The target is a YcfA-like protein with this sequence: MDSREVVKRLKADGWRVVDQPGSHLQLKHPIKRGRVTVPHPEKDLKPGTLRSIEKQSGVSMRKT

The starting binder was this nanobody (VHH), numbered sequentially along the chain: EVQLVESGGGVVQPGGSLRLSCAASGFTISRYVMYWYRQAAGIERELIASINVNGTPHYVDSVKGRFTISRDNSENTMYLQMNSLRAEDTGLYYCARYERDPDDDDYYKKDYRLYWGQGTLVTVSS

The two are predicted to dock like this:
């Protein structure tokens, strides 16, 4: 899955990019706790990374 | 032109209920994360609830269990059902949407401004 699609799904849940250190985006949600880190740009995020993003965000990263 | 118009505010006693409406025009509300904010006199606006694109709601702790956010996509309208109202719920209630399109992928642009309505006043007093 492309990192742009991952960020699109996170933004649809209300996550917003707050920082971009190096090759990573940091996202925060105004109500949900914690921080989500997305490697970017990345054409094909590894399954382990997608599962970590799912855990951090509560947003499904499965194909639709 | 994006417009948001809140209505349904009024005066209620503690323990009472109100239902607020947010009529949207110039965009389709189901494409955006929508928010409810409130502002008591002399205090900054505070976020209280959101409804995401898939319809999942989120609440801050101070309203969780008492307030319910919903939307009617056919009416392009969002609602806030407020139950068990308290004096500290008194304030001006706003609906809001981020200015930026959710498909905008310019991540170097960190300006996350909101479109606001004019607000609807809720007064909780005995």

All structures and effects on binding described here were computed, not measured in a laboratory.

## Design 1

V53->F underperformed the starting design in silico. This CDR2 valine had rested against target A12, near the end of a helix, and their backbones shared a hydrogen bond. With phenylalanine, the nanobody could not be placed reliably on the target, perhaps because such a close backbone approach is sensitive to side-chain shape.

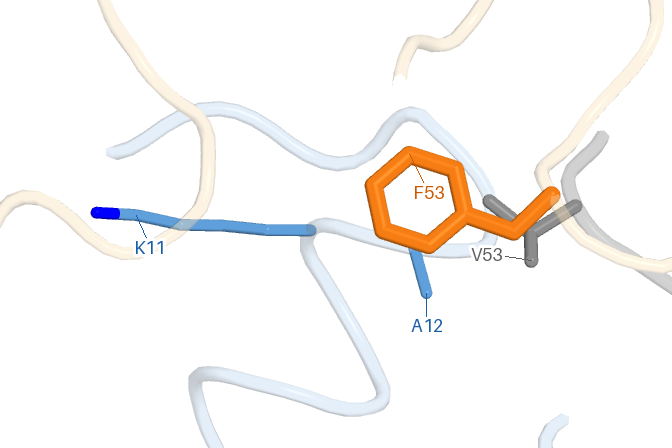
V53->F is shown with the old side chain in gray, the new one in orange, and target K11 and A12 in blue. The close-ups each come from a single predicted structure, whose polar contacts are dashed; the text counts only contacts that most of the models share.

## Design 2

V33->D + D103->W + Y112->E was expected to reduce affinity. V33 in CDR1 had sat against target A12 and G14. In CDR3, D103 had grazed target K8, while Y112 lay along target R16 and hydrogen-bonded to the backbone of V17. No dependable complex emerged. Burying a charge at position 33 or losing the tyrosine could each have been costly.

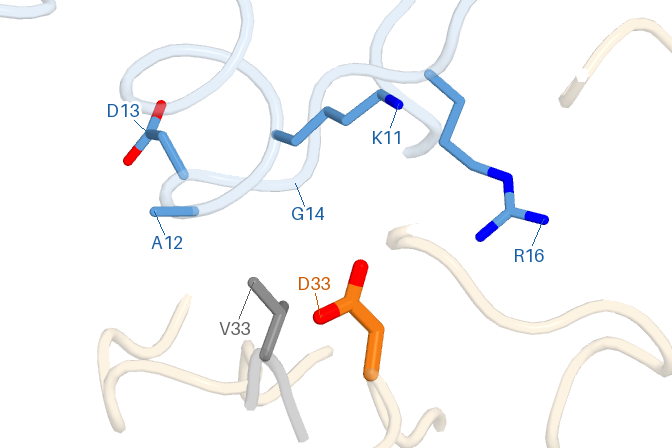
V33->D is shown beside target A12, D13 and G14.

## Design 3

The calculation disfavored N52->L + V53->L + P102->I. N52 in CDR2 had hydrogen-bonded to target D13, next to the contact between binder V53 and target A12, whereas P102 in CDR3 had only brushed target K11. The variant's placement was uncertain. The CDR2 substitutions are the likelier cause, since they altered closer contacts.

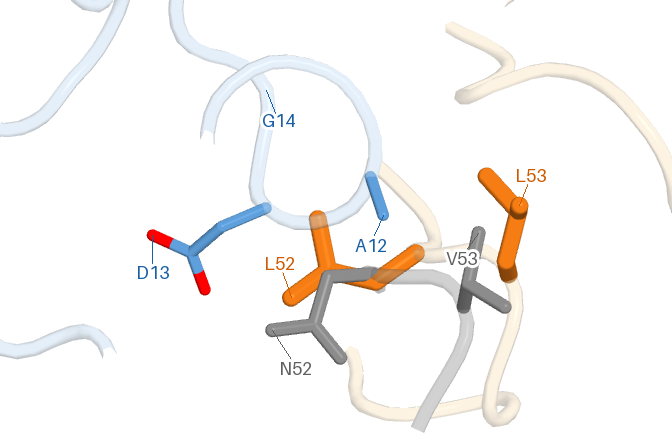
N52->L + V53->L appears with target A12, D13 and G14.

## Design 4

With V53->G + Y59->W + Y108->H, the modelled interaction got weaker, and no clear binding arrangement was found. Glycine removed the side chain that had met target A12 and may have loosened CDR2. The other substitutions could also have contributed, as binder Y59 had skimmed target I31 and Y108 had leaned on target Q20.

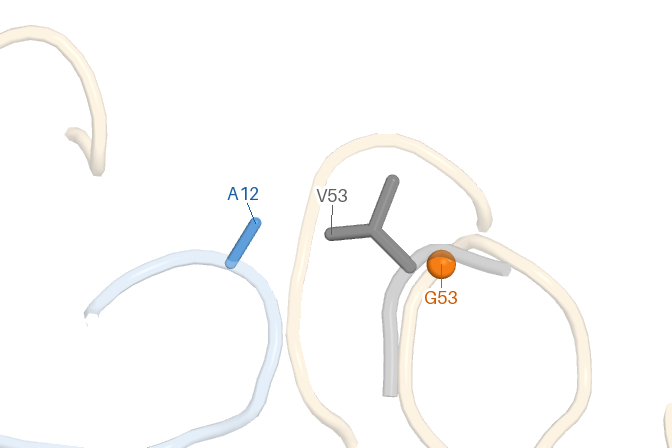
V53->G is shown next to target A12.

## Design 5

V53->R + Y98->R + E99->D was strongly disfavored by the calculation. In CDR3, Y98 had rested on target R16, while E99 had no lasting partner. The new arginines added positive charge near target K11 and R16, so repulsion is conceivable, as is a poor fit at position 53. The predicted complex was too uncertain to tell.

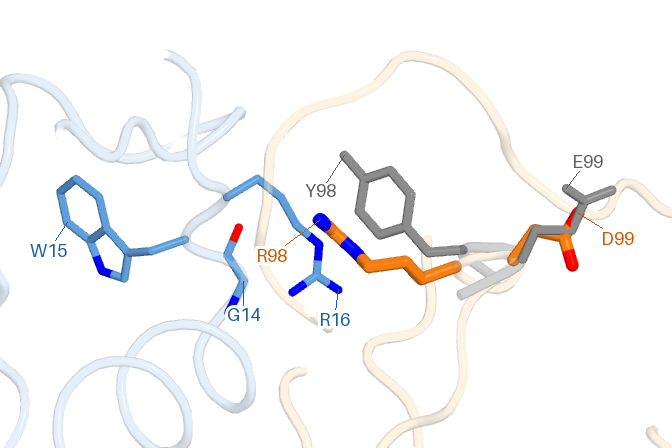
Y98->R + E99->D is shown near target G14, W15 and R16, with the variant laid onto the earlier design's pose.

## Design 6

Y35->Q + N52->G + Y98->R left predicted affinity about the same, so the starting design remained the incumbent. Q35 in CDR1 scarcely reached target P30, where the tyrosine had nestled. G52 gave up the hydrogen bond to target D13, and R98 lay against target R16 despite their like charges.

Elsewhere, binder H58 picked up a hydrogen bond to target D13, binder Y107 replaced D104 in a backbone hydrogen bond to target K11, and binder K110 lost its salt bridge to target D19. The new bonds may have offset the losses.

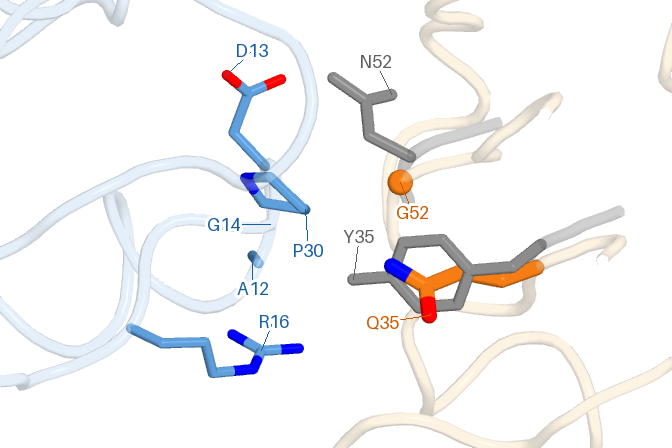
N52->G + Y35->Q appears with target A12, D13 and P30.

## Design 7

T56->R was expected to enhance affinity greatly, and this design became the incumbent. The CDR2 threonine had made no consistent contact, and the arginine only just reached target G58. As the sole substitution, it earns the credit, but so faint a contact does not explain the size of the gain.

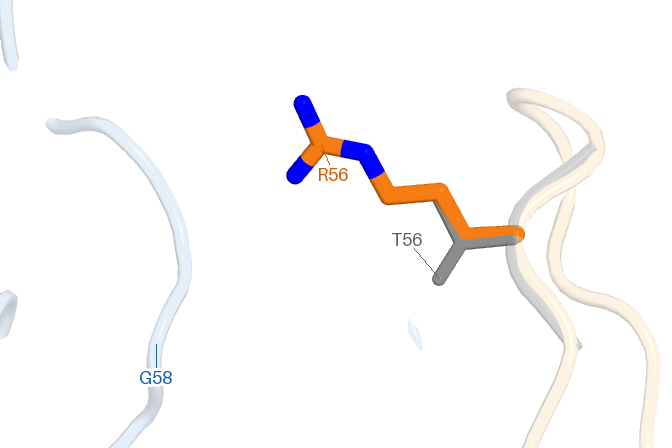
T56->R is shown near target G58.

## Design 8

N52->E, made on the incumbent carrying R56, underperformed by a wide margin in silico. Asparagine had hydrogen-bonded to target D13, a natural pairing of an amide with a carboxylate. Glutamate gave no trustworthy complex, plausibly because it is longer and brings a negative charge toward an acidic residue.

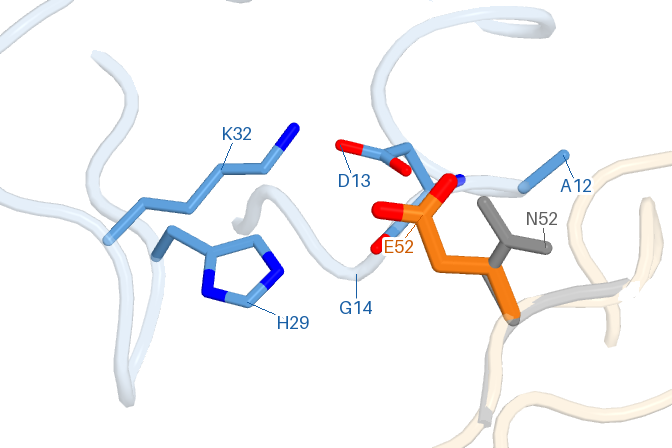
N52->E is shown near target D13, H29 and K32, with the variant laid onto the earlier design's pose.

## Design 9

Y35->V made the modelled interaction much weaker. The CDR1 tyrosine had lain against target P30, and aromatic rings often pair well with proline. With valine, the nanobody's position was unresolved. A short, branched side chain may fill this space poorly, although glutamine had been tolerated alongside other substitutions in design 6.

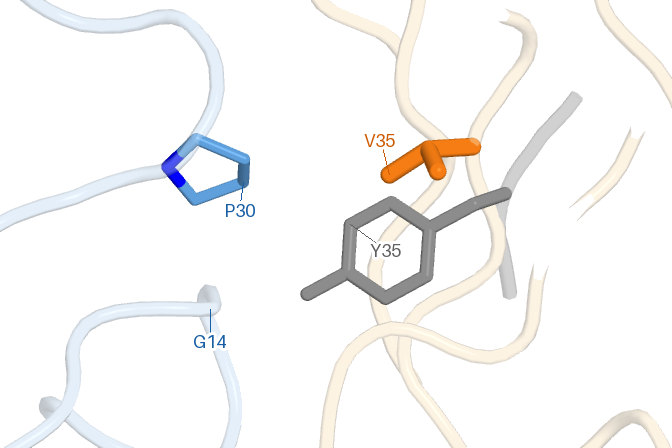
Y35->V appears beside target G14 and P30.

## Design 10

The calculation heavily disfavored V53->T. Threonine is almost the same shape as valine, with a hydroxyl in place of a methyl group, yet the contact with target A12 could no longer be modelled with confidence. This suggests that position 53 needs nonpolar character as well as a suitable size.

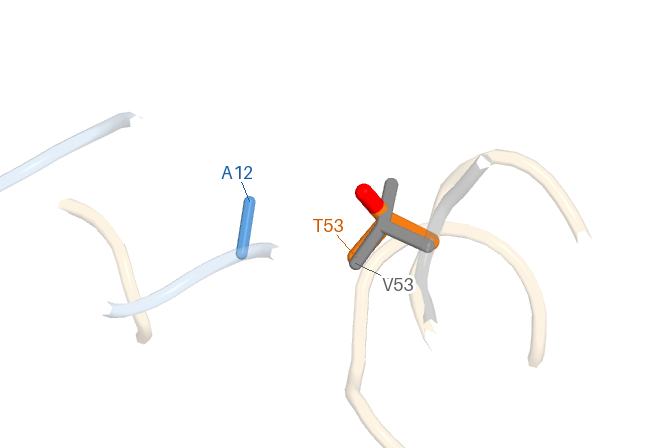
V53->T is shown with target A12.

## Design 11

Y59->R + Y107->H + Y112->R was expected to reduce affinity sharply. Position 59 still only skimmed target I31. In CDR3, H107 kept the tyrosine's contact with target V7 and formed hydrogen bonds with R4 and K11, but no longer met target H40. R112 lost both the packing against target R16 and the bond to the backbone of V17.

Binder D104 also lost its backbone hydrogen bond to target K11, and binder R56 came close to the like-charged target K32. Together, these changes probably outweighed the new bonds.

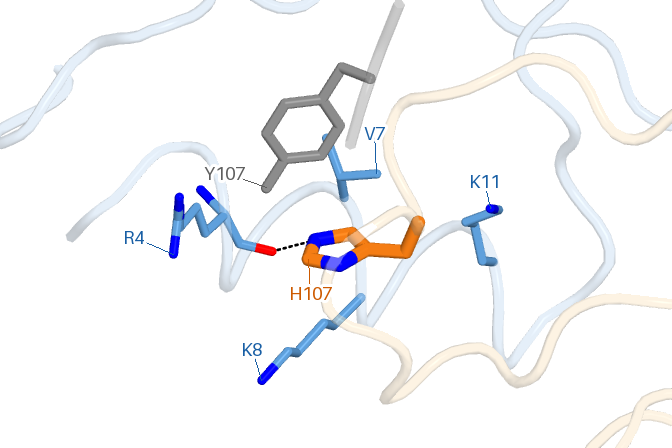
Y107->H is shown with target R4, V7, K8 and K11, with the old binder laid onto the new pose.

## Design 12

H58->A + Y108->S + K109->L outperformed the incumbent in silico and replaced it. In CDR2, H58 had touched target I31 and K32, while the smaller alanine kept only the nonpolar contact with I31. In CDR3, serine gave up a marginal contact with target Q20, and position 109 had no regular partner before or after. Less crowding near target K32 might have helped, but no substitution was tested alone.

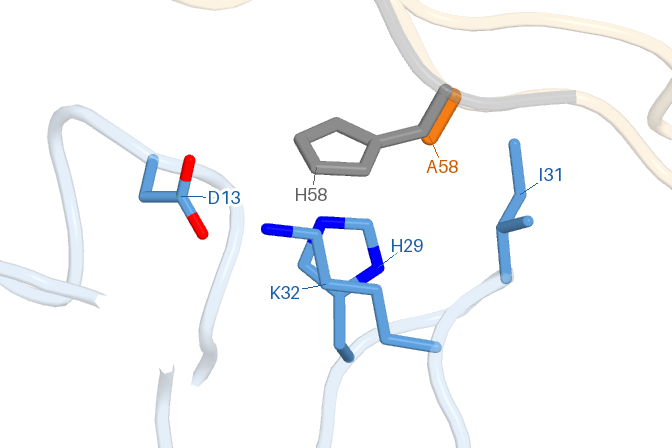
H58->A appears with target D13, H29, I31 and K32.

## Design 13

The modelled interaction became far weaker with N52->L + V53->Q + K110->I, and no convincing complex was predicted. The CDR2 substitutions replaced the residues that had held target D13 and A12, while isoleucine replaced a CDR3 lysine lying along target V18 and D19. Earlier results cast suspicion on CDR2, without clearing position 110.

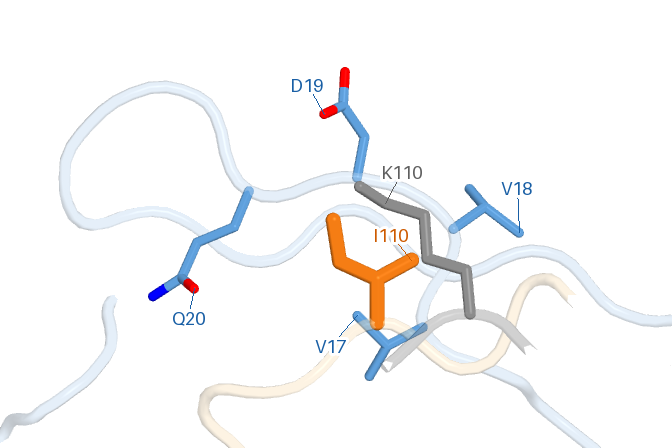
K110->I is shown beside target V17, V18, D19 and Q20.

## Design 14

Y98->P + L109->K + D111->N was favored by the calculation and became the incumbent, with lysine restored at position 109. Proline gave up the tyrosine's packing and hydrogen bond with target R16, and positions 109 and 111 remained without stable contacts. Framework residue V60, however, gained a contact with target I31. Proline may have stiffened the base of CDR3 in a useful shape, but the contacts at the substituted positions do not explain the improvement.

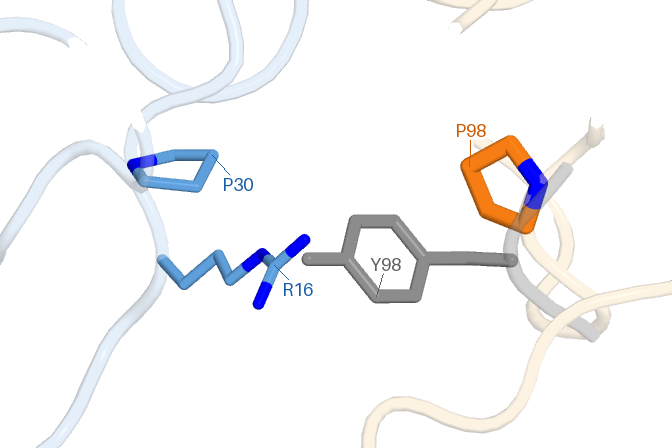
Y98->P is shown with target R16 and P30.

## Design 15

D103->F + Y107->H + Y112->R underperformed the new incumbent in silico. Locally, little seemed amiss: F103 reached target A12, H107 kept the contacts with target V7, V17, L25 and H40 while adding a hydrogen bond to K11, and R112 still held target R16 and V17. The cost may have arisen elsewhere in CDR3, where D105 lost a salt bridge to target R4 and K110 came away from target V17 and V18.

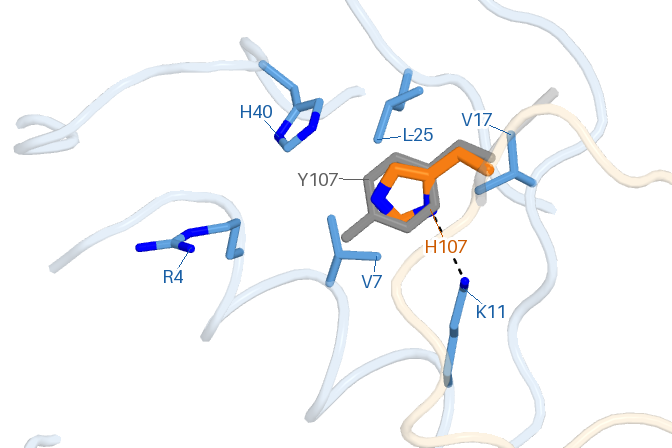
Y107->H appears among target V7, K11, V17, L25 and H40.

## Design 16

Y112->N was expected to reduce affinity. Asparagine still touched target R16 but lacked the tyrosine's hydrogen bond to the backbone of target V17, and binder K110 lost its contact with that valine too. Although asparagine can form hydrogen bonds, it was probably too short to reach this strand's backbone.

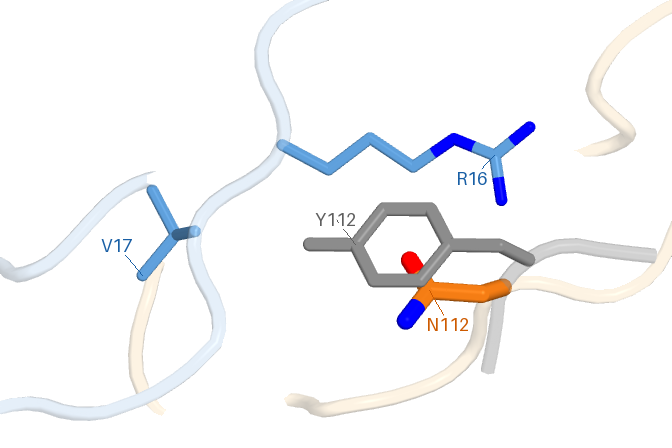
Y112->N is shown next to target R16 and V17.

## Design 17

N52->L on its own was strongly disfavored by the calculation, and the binding arrangement became uncertain. Leucine is close to asparagine in size, but its side chain cannot hydrogen-bond to target D13. It may have covered the carboxylate without satisfying it, whereas the glycine of design 6 left room for another partner.

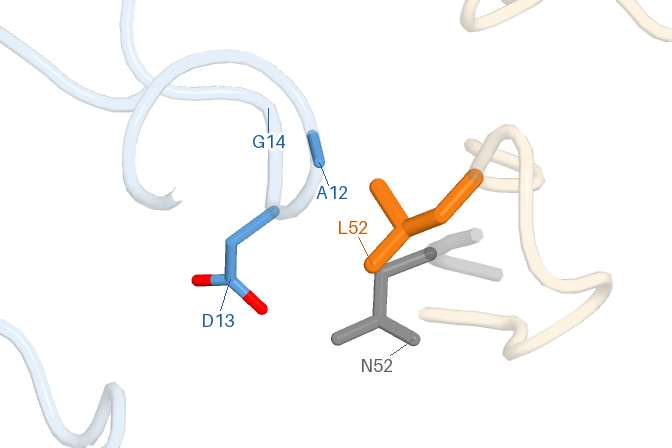
N52->L appears beside target A12, D13 and G14.

## Design 18

V53->Y + K110->V + Y112->W greatly weakened the modelled interaction. Each substitution altered an established contact: V53 with target A12, K110 with target V17 and V18, and Y112 with target R16 and V17. Extra bulk at position 53 or the missing hydroxyl at 112 could have been responsible, but there was no reliable structure to check.

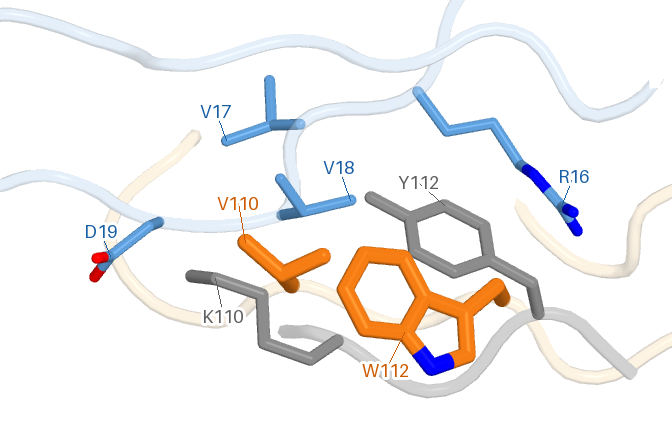
Y112->W + K110->V is shown along target R16, V17, V18 and D19.

## Design 19

R56->T + A58->H + P98->Y, which restored the starting residues at these positions, substantially underperformed in silico. H58 again touched target K32, Y98 returned to target R16, and position 56 had no persistent contact either way. Binder P102 gained a backbone hydrogen bond to target K11, while V60 lost target I31 and K110 lost target V17. The result agreed with designs 7, 12 and 14, though the contacts hardly explain its size.

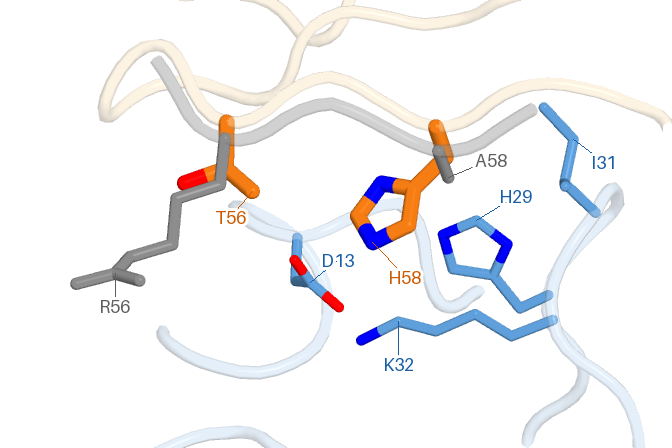
A58->H + R56->T appears with target D13, H29, I31 and K32.

## The final design

Design 14 was the best overall, with a confidently modelled interface and a far stronger predicted interaction than the starting design. It carried T56->R + H58->A + Y98->P + Y108->S + D111->N.

Its sequence was: EVQLVESGGGVVQPGGSLRLSCAASGFTISRYVMYWYRQAAGIERELIASINVNGRPAYVDSVKGRFTISRDNSENTMYLQMNSLRAEDTGLYYCARPERDPDDDDYSKKNYRLYWGQGTLVTVSS

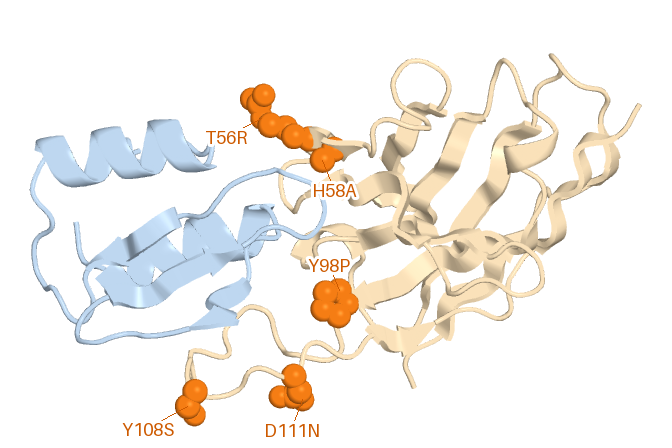
The whole final complex is shown with the target in pale blue, the binder in pale orange, and side chains that differ from the start as orange spheres.

## What this target wants

At the end of the target's helix, the predictions favor compact, nonpolar valines at binder positions 33 and 53, with N52 offering a hydrogen bond to target D13. Every design that replaced V53 fared worse, as did those with leucine or glutamate at 52. The target's P30 and I31 loop suits aromatic and aliphatic partners, supplied by binder Y35, L47, A58 and V60. Valine is best avoided at 35.

In CDR3, the predictions favor Y107 against target V7, V17, L25 and H40, and Y112 reaching along target R16 to the backbone of V17. Support comes from the long K110 side chain on target V17 and V18, D104 at target K11, and the acidic D105 paired with target R4. No design that replaced Y107, K110 or Y112 came out ahead.

The predictions also favor arginine at binder position 56, for reasons the contacts leave open, and alanine at 58 and proline at 98, which were tested only in combinations. They favor keeping the close contacts intact and varying the positions around them.